The site on Rpo4, a DNA-directed RNA polymerase subunit from a Candidatus Bathyarchaeota archaeon, posed a mixed chemical problem: a strand bearing charged side chains and backbone hydrogen-bonding groups lay beside helices rich in aliphatic and aromatic residues. A 64-residue minibinder had to accommodate both.

Target sequence: MGIKKISETDITVSEALEILLKQEDLKQYQKLVLEYLKEVSKLPADKAKKLVEELMKETGLSRKEAVILVNILPRSKHEIMAILSGGRDKEFLTLEKAEKIKSIIDKYV

Starting binder sequence: GKKKQYIRYVKLENKNKKKNKKGYPIATILEYEVDDDDSDKEILDFFDKLFEKYEKEFLKLLKQ

Predicted structure:
């Protein structure tokens, strides 16, 4: 088969919205996806992308973790800890780290 | 040699769904390399099946 998957990359709902808005001839289900993405997207795609990159660079979050945070845009460090719980060691996920994450997110809201 | 084409597909899923928690929506961009040797029908059939698979995942997300 000459069809190979060469990459799979997590992106924000804002980036997904941008991609679908540029496509023509969407299937009916994709129109429902588009309407959902319009409802849940909170930042322009360029800002969402930059926020993901800054979170990864400045806090050591994985791409998946950063994307989840950007999709939600949590308002408190305790909400950030709740979102990230179960995926990290206790040494990494501290209130101090969550506060740094929150301060970065606050720059984009 | 023939040219290779690159096709990007966006899927939307519910991740981190657990018994006691709602999942979170996450989007993923998938990149595929397609050789020009494949027939148009084979390519369309492959991506039609891909759409059908991820439609089910999206409908699960909406039920949340």
């Amino acid at each position: 088969m000459g069809i190979k998957k060469i990459s799979e990359t997590d992106i924000t709902v804002s980036e997904a919205l941008e991609i679908l808005l540029k496509q023509e001839d969407l299937k009916q289900y994709q129109k429902l996806v588009l309407e959902y993405l319009k409802e849940v997207s909170k930042l322009p795609a360029d800002k969402a992308k930059k926020l993901v990159e800054e979170l990864m660079k400045e806090t050591g979050l994985s791409r998946k973790e950063a994307v989840i945070l950007v999709n939600i845009l949590p308002r408190s460090k305790h909400e950030i800890m709740a979102i990230l719980s179960g995926g990290r060691d206790k040494e990494f996920l501290t209130l101090e780290k969550a506060e740094k994450i929150k301060s970065i997110i606050d720059k984009y809201v | 040699g023939k040219k290779k084409q690159y096709i990007r597909y966006v899927k939307l899923e519910n991740k981190n769904k657990k018994k006691n928690k709602k999942g979170y929506p996450i989007a993923t961009i998938l990149e595929y390399e397609v050789d020009d040797d494949d027939s148009d029908k084979e390519i369309l059939d492959f991506f039609d099946k891909l759409f059908e698979k991820y439609e089910k995942e999206f409908l699960k997300l909406l039920k949340q």

All structures and effects on binding were computed, and none was measured. Each design was built on and compared with the template, the best binder up to that point. Target residues are labelled as such, and all others belong to the binder.

## Design 1: L12I/N16F/L44E

In the starting binder, first-strand L12 lay against target Y36 and L37, loop residue N16 grazed target I68, and helical L44 had no stable partner. With L12I/N16F/L44E, the binder ranked far above the start in predicted binding and became the template. I12 shifted to target V33, F16 covered target K64, E65 and I68, and E44 remained unengaged. Burial of the new ring plausibly helped, although this design did not separate the mutations.

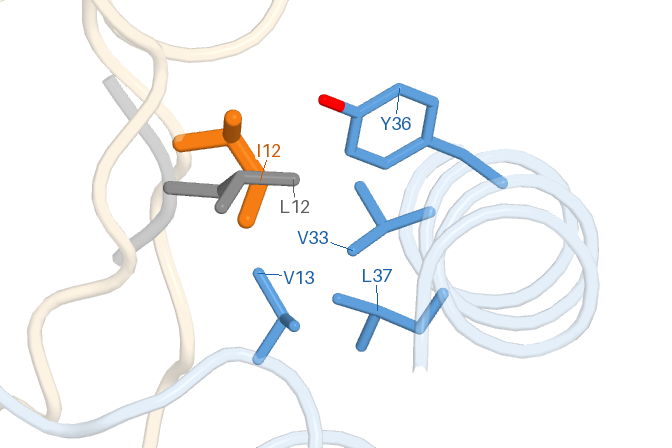
L12I near target V33, Y36 and L37, with the old side chain gray, the new one orange and target residues blue. Only one of the repeated predictions is pictured each time, with dashes for its possible hydrogen bonds; the description keeps to bonds found in a majority of the models.

## Design 2: V10N/A27F

V10 touched target L20, while second-strand A27 met target I11 through both backbone and side chain. The prediction for V10N/A27F was that binding went down. F27 kept the backbone bond and reached target V13, A16, V33, Y36 and L37, but N10 disengaged and I12 lost target V33. Either the polar asparagine or crowding by the ring could have been responsible.

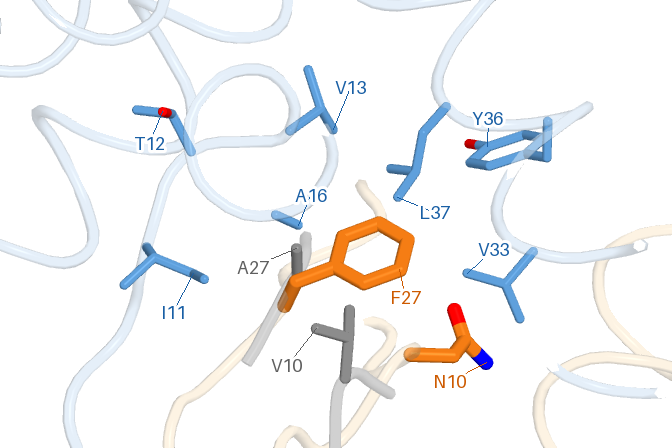
A27F and V10N with target I11, A16, V33 and Y36.

## Design 3: Y9N/F16V

First-strand Y9 rested on target Y29 and Q30, and F16 on target K64, E65 and I68. The binder with Y9N/F16V was expected to bind less avidly than the template. Neither replacement held a lasting contact, suggesting that the shorter side chains could not span the gaps the rings had filled.

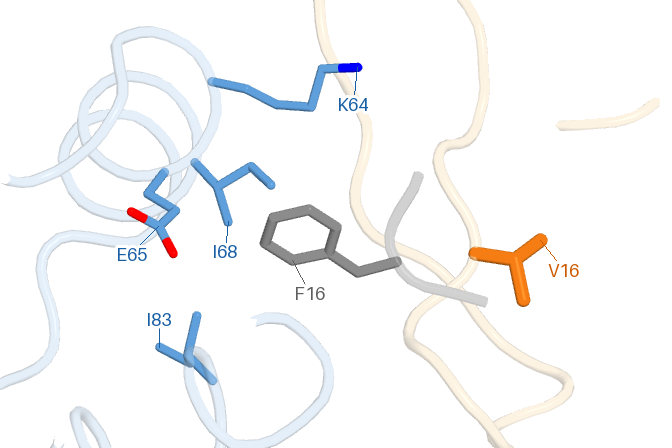
F16V with target K64, E65 and I68.

## Design 4: I26M

I26, on the second strand, sat among target D10, K64, V67 and I68. I26M was computationally annotated as affinity-reducing. Methionine retained all these partners except target K64, and its flexible chain may have filled the site less snugly than branched isoleucine.

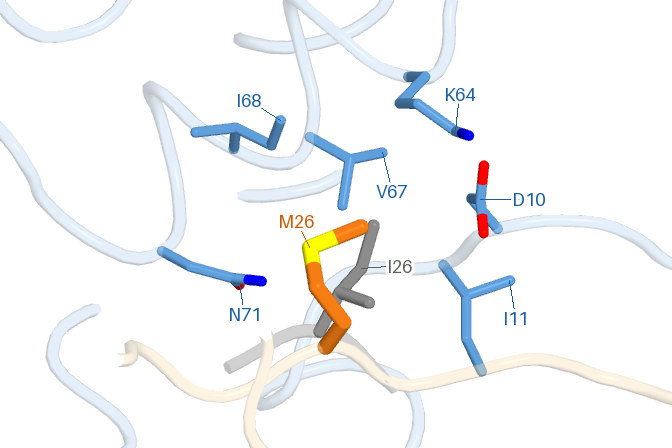
I26M among target D10, K64, V67 and I68.

## Design 5: Y24M

Y24, also on the second strand, covered target I68, I72 and I83. Carrying Y24M, the binder formed a modelled interaction weaker than that of the template. M24 reached the same isoleucines, so the contacts alone did not explain the loss. A broad, rigid ring may have buried this patch more fully.

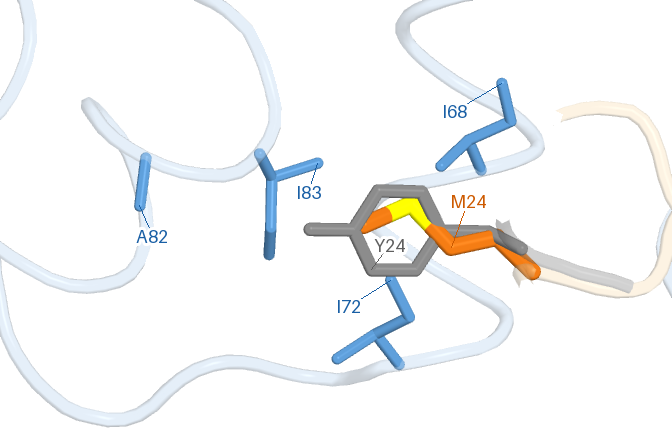
Y24M against target I68, I72 and I83.

## Design 6: K18T/P25I/E55V

Loop residue K18 touched target G86, the backbone of second-strand P25 hydrogen-bonded to target N71, and helical E55 lay on target Y29. Introduced together, K18T/P25I/E55V was a predicted setback for binding. I25 kept its backbone bond and added target Y36, but T18 disengaged and V55 only brushed target Y29. Shortening those two side chains possibly outweighed the added packing.

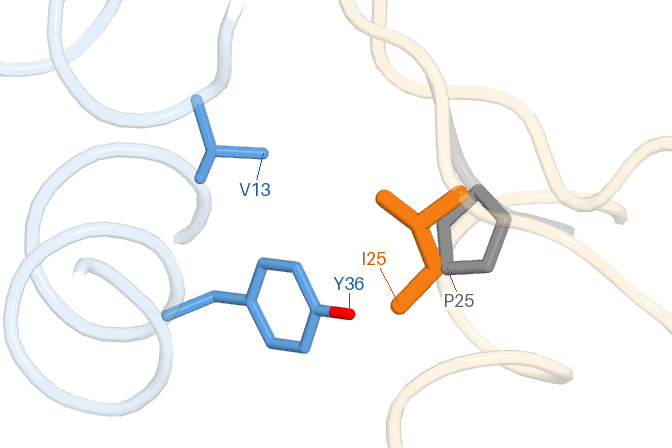
P25I beside target V13 and Y36.

## Design 7: P25H/T28D

P25 bonded through its backbone to target N71, while T28, further along the strand, touched target E8 and T9 and hydrogen-bonded to target D10. With P25H/T28D, the binder ranked below the template in predicted binding. H25 added a hydrogen bond to target Y36, but D28 placed a carboxylate near target E8 and D10. Charge repulsion was a likely cause, though not an isolated one.

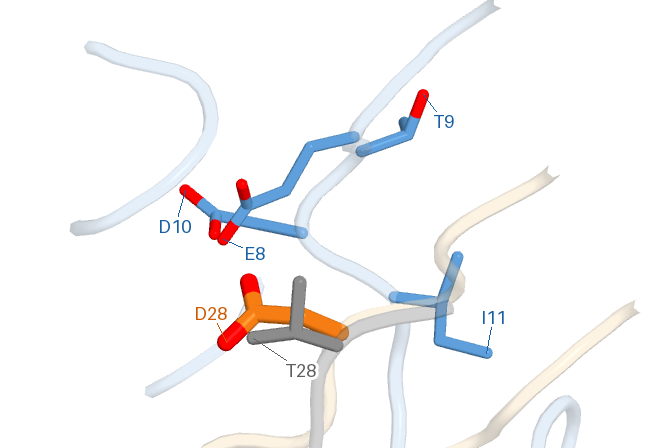
T28D beside target E8, T9 and D10.

## Design 8: F16V

F16, which spanned target K64, E65 and I68, was here mutated alone. The computed call for F16V was a drop in binding. V16 found no stable partner, and I26 lost target I68. This supported a contribution from the ring in design 1, probably through covering nonpolar surface beyond the reach of valine.

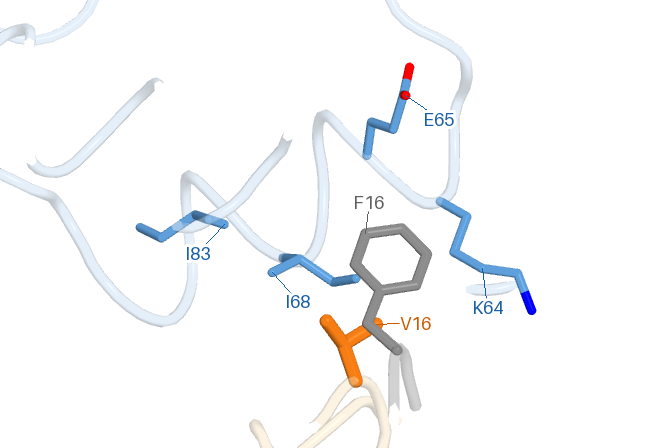
F16V with target K64, E65, I68 and I83.

## Design 9: L62F

L62, near the end of the binder helix, leaned on target Y36. The L62F binder was predicted to hold the target less avidly than the template did. F62 touched the same tyrosine and nothing changed elsewhere, so the contacts offered no explanation.

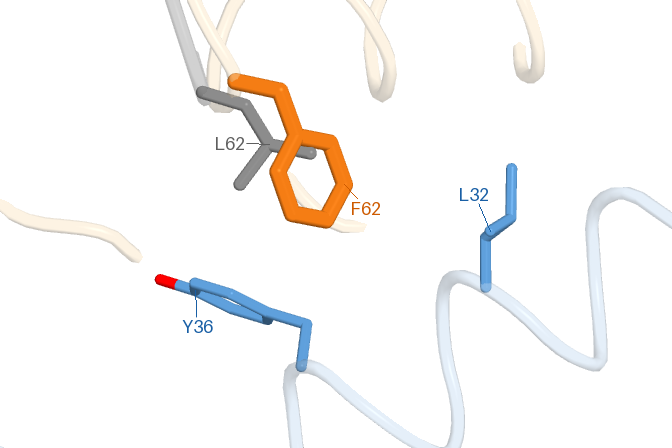
L62F near target L32 and Y36.

## Design 10: Y32M

Second-strand Y32 lay along target K4 and K5. The predicted effect of Y32M was affinity-reducing. M32 kept only target K5, and I43 and F47 lost target I3, although E33 gained a salt bridge to target K4. The flat ring probably made a better platform for the lysine methylene groups.

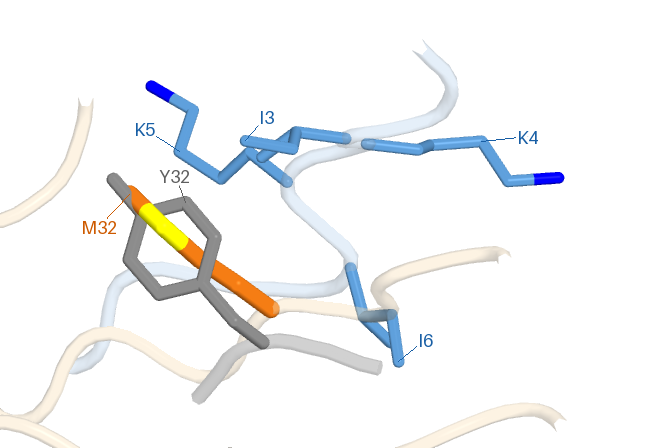
Y32M alongside target I3, K4 and K5.

## Design 11: K18F

K18 reached from its loop to target G86. Carrying K18F, the binder made an interaction computed to be weaker than the template's. F18 settled on target A82 and I83, while Y24 lost target I68 and I83. The new ring may have competed with Y24 for the same patch.

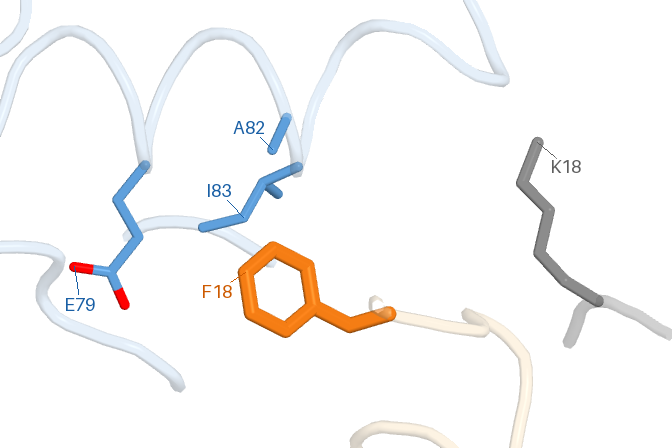
K18F near target E79, A82 and I83, with the old binder laid onto the new pose.

## Design 12: I26Q/Y32T

I26 contacted target D10, K64, V67 and I68, and Y32 contacted target K4 and K5. In this binder, I26Q/Y32T was a large setback for predicted binding. Q26 made only a hydrogen bond to target D10, T32 touched only target I3, and the salt bridge from K11 to target E8 disappeared. Packing lost at both ends of the strand probably compounded the damage.

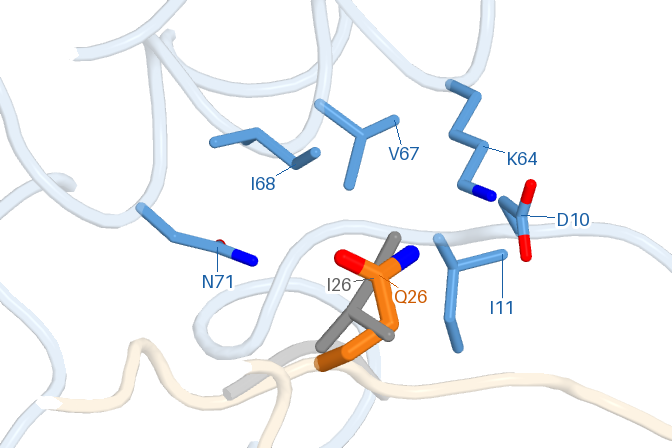
I26Q among target D10, K64, V67 and I68.

## Design 13: I12V/I29V/D38A

I12 touched target V33, second-strand I29 paired with target T9 and reached target I11 and I19, and loop residue D38 hydrogen-bonded to the backbone of target G2. With I12V/I29V/D38A, predicted binding ranked roughly alongside that of the template, which was retained. V12 moved to target Y36, V29 kept its partners, and A38 touched target G2 without the hydrogen bond. The valines apparently preserved enough nonpolar contact, though offsetting effects remained possible.

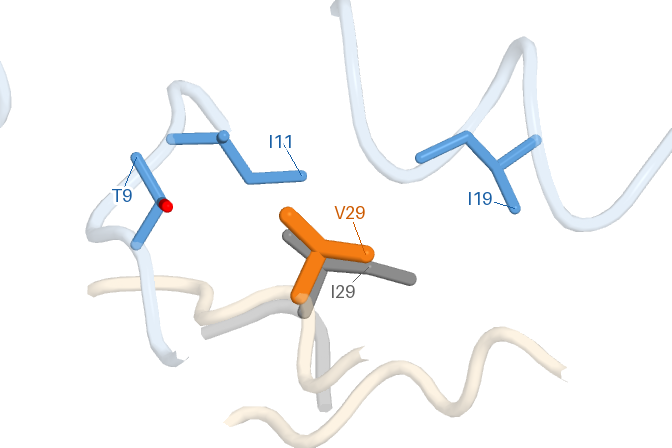
I29V with target T9, I11 and I19.

## Design 14: Y24L

Y24 lay across target I68, I72 and I83. The call for Y24L was a steep fall in predicted binding. L24 reached only target I72. Together with the milder loss for methionine, this suggested that the position needed reach and breadth as well as hydrophobicity.

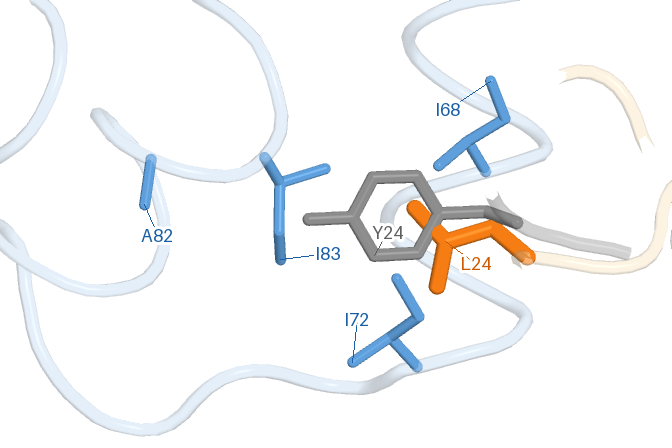
Y24L with target I68, I72 and I83.

## Design 15: P25N/E31H

P25 and E31 both hydrogen-bonded through their backbones, the former to target N71 and the latter to target I6 and S7. The binder with P25N/E31H was expected to bind about as avidly as the template, which stayed in place. N25 bonded to target Y36 instead, and H31 kept the strand pairing while adding a hydrogen bond to target S7. Position 31 may have contributed mainly through its backbone.

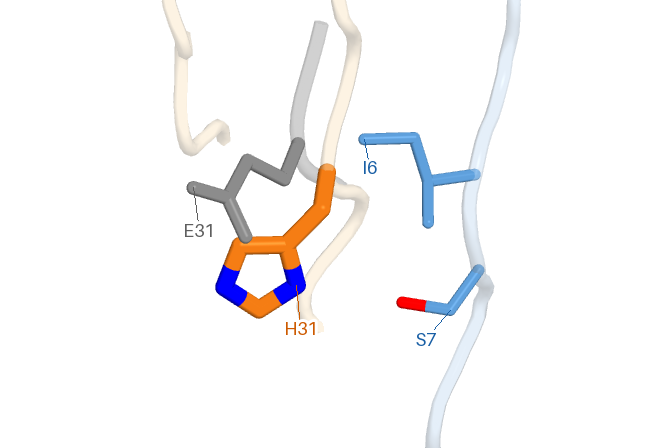
E31H beside target I6 and S7.

## Design 16: I29F/E55K

I29 paired with target T9 and nestled against target I11 and I19, while E55 rested on target Y29. I29F/E55K was annotated as affinity-enhancing in the prediction, and this design became the template. F29 kept the backbone bond and both isoleucine contacts, K55 stayed on target Y29, and Y9 gained a hydrogen bond to that tyrosine. Greater burial by the ring or the charge reversal could have helped, but neither was tested alone.

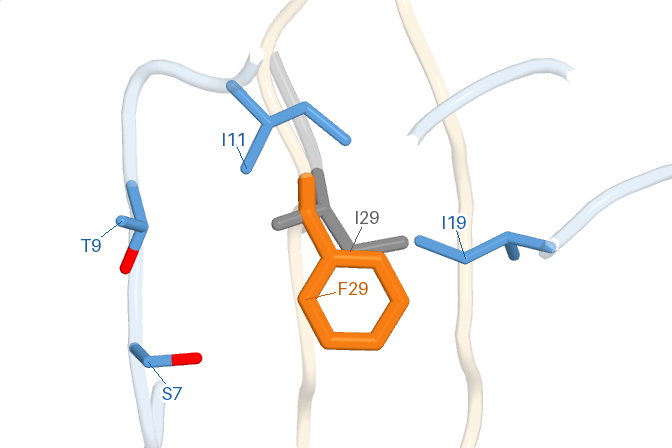
I29F with target T9, I11 and I19.

## Design 17: D38V

In the new template, D38 only skimmed target M1. Carrying D38V, the binder formed a weaker predicted interaction than the template. V38 met target G2 and I3, while F47 lost target I3 and Y9 lost target Y29. Those losses may have outweighed the local gain, but their link to the mutation was unclear.

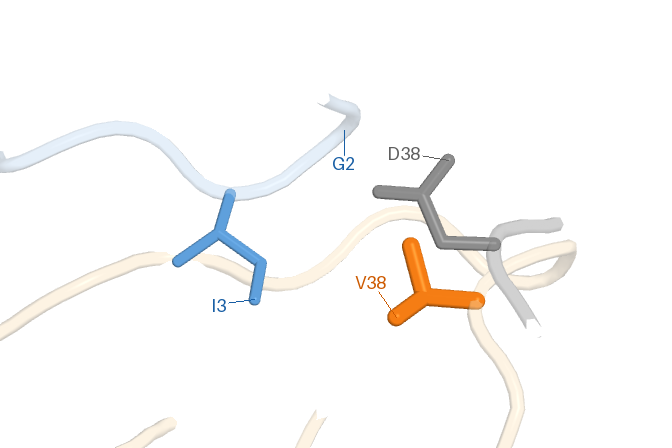
D38V near target G2 and I3, with the old binder laid onto the new pose.

## Design 18: F16V/A27G/F47I

F16 now contacted target K64, E65, I68, G86 and G87, A27 sat against target I11, and helical F47 touched target I3. Introducing F16V/A27G/F47I set modelled binding back relative to the template. V16 and I47 disengaged, and G27 kept only its backbone bond. Since F16V had been unfavorable alone, the cost of the other mutations could not be assigned.

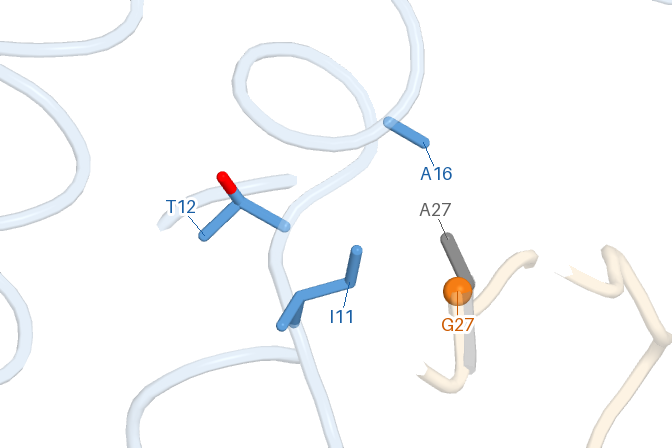
A27G with target I11, T12 and A16.

## Design 19: F51G

F51, in the binder helix, made only glancing contact with target Y29. With F51G, the binder ranked above the template in predicted binding and replaced it. G51 was similarly peripheral, so local contacts did not explain the gain. Elsewhere, Y6, V10 and K11 picked up target I6, A16 and Y29, respectively, while some other contacts lapsed. Removing the ring perhaps allowed the binder to settle differently.

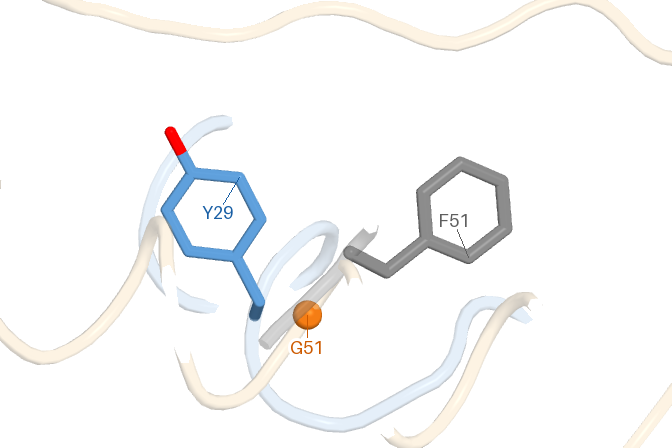
F51G near target Y29.

## Final design and target preferences

Design 19 was the best overall. It carried L12I/N16F/I29F/L44E/F51G/E55K, had a confidently modelled interface and ranked far above the start in predicted binding.

Final binder sequence: GKKKQYIRYVKIENKFKKKNKKGYPIATFLEYEVDDDDSDKEIEDFFDKLGEKYKKEFLKLLKQ

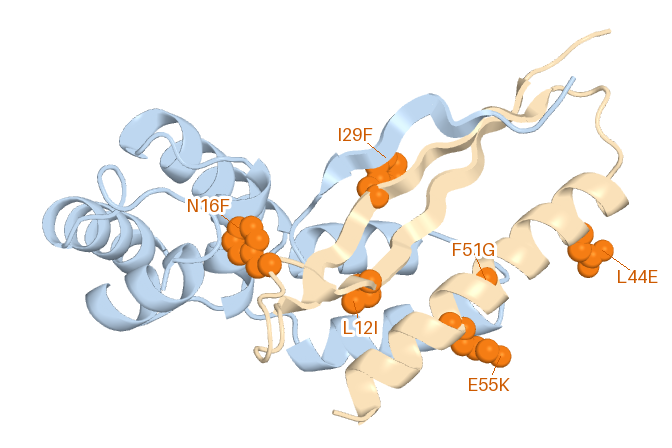
The final complex, with the target pale blue, the binder pale orange and side chains that differ from the start as orange spheres.

The predictions favored a binder whose second strand paired, through positions 27, 29, 31 and 33, with the target backbone between K4 and I11. Around target I68, they favored an aromatic ring at 16, tyrosine at 24 and branched isoleucine at 26, with another tyrosine at 32 against target K4 and K5. Single mutations supported each of these choices. The best design also placed nonpolar residues at 10, 12 and 29 against the target helices, and Y9, K55, F58 and L62 along the helix bearing target Y29 and Y36. Position 51 fared better without its ring, and the changes in designs 13 and 15 were tolerated.

The predictions disfavored smaller or more flexible side chains at 16, 24, 26 and 32, and added hydrophobic bulk at 18, 38 and 62. Less certainly, because the mutations came in combination, they argued against asparagine at 9 or 10, a large ring at 27, and an acid at 28 facing target E8 and D10.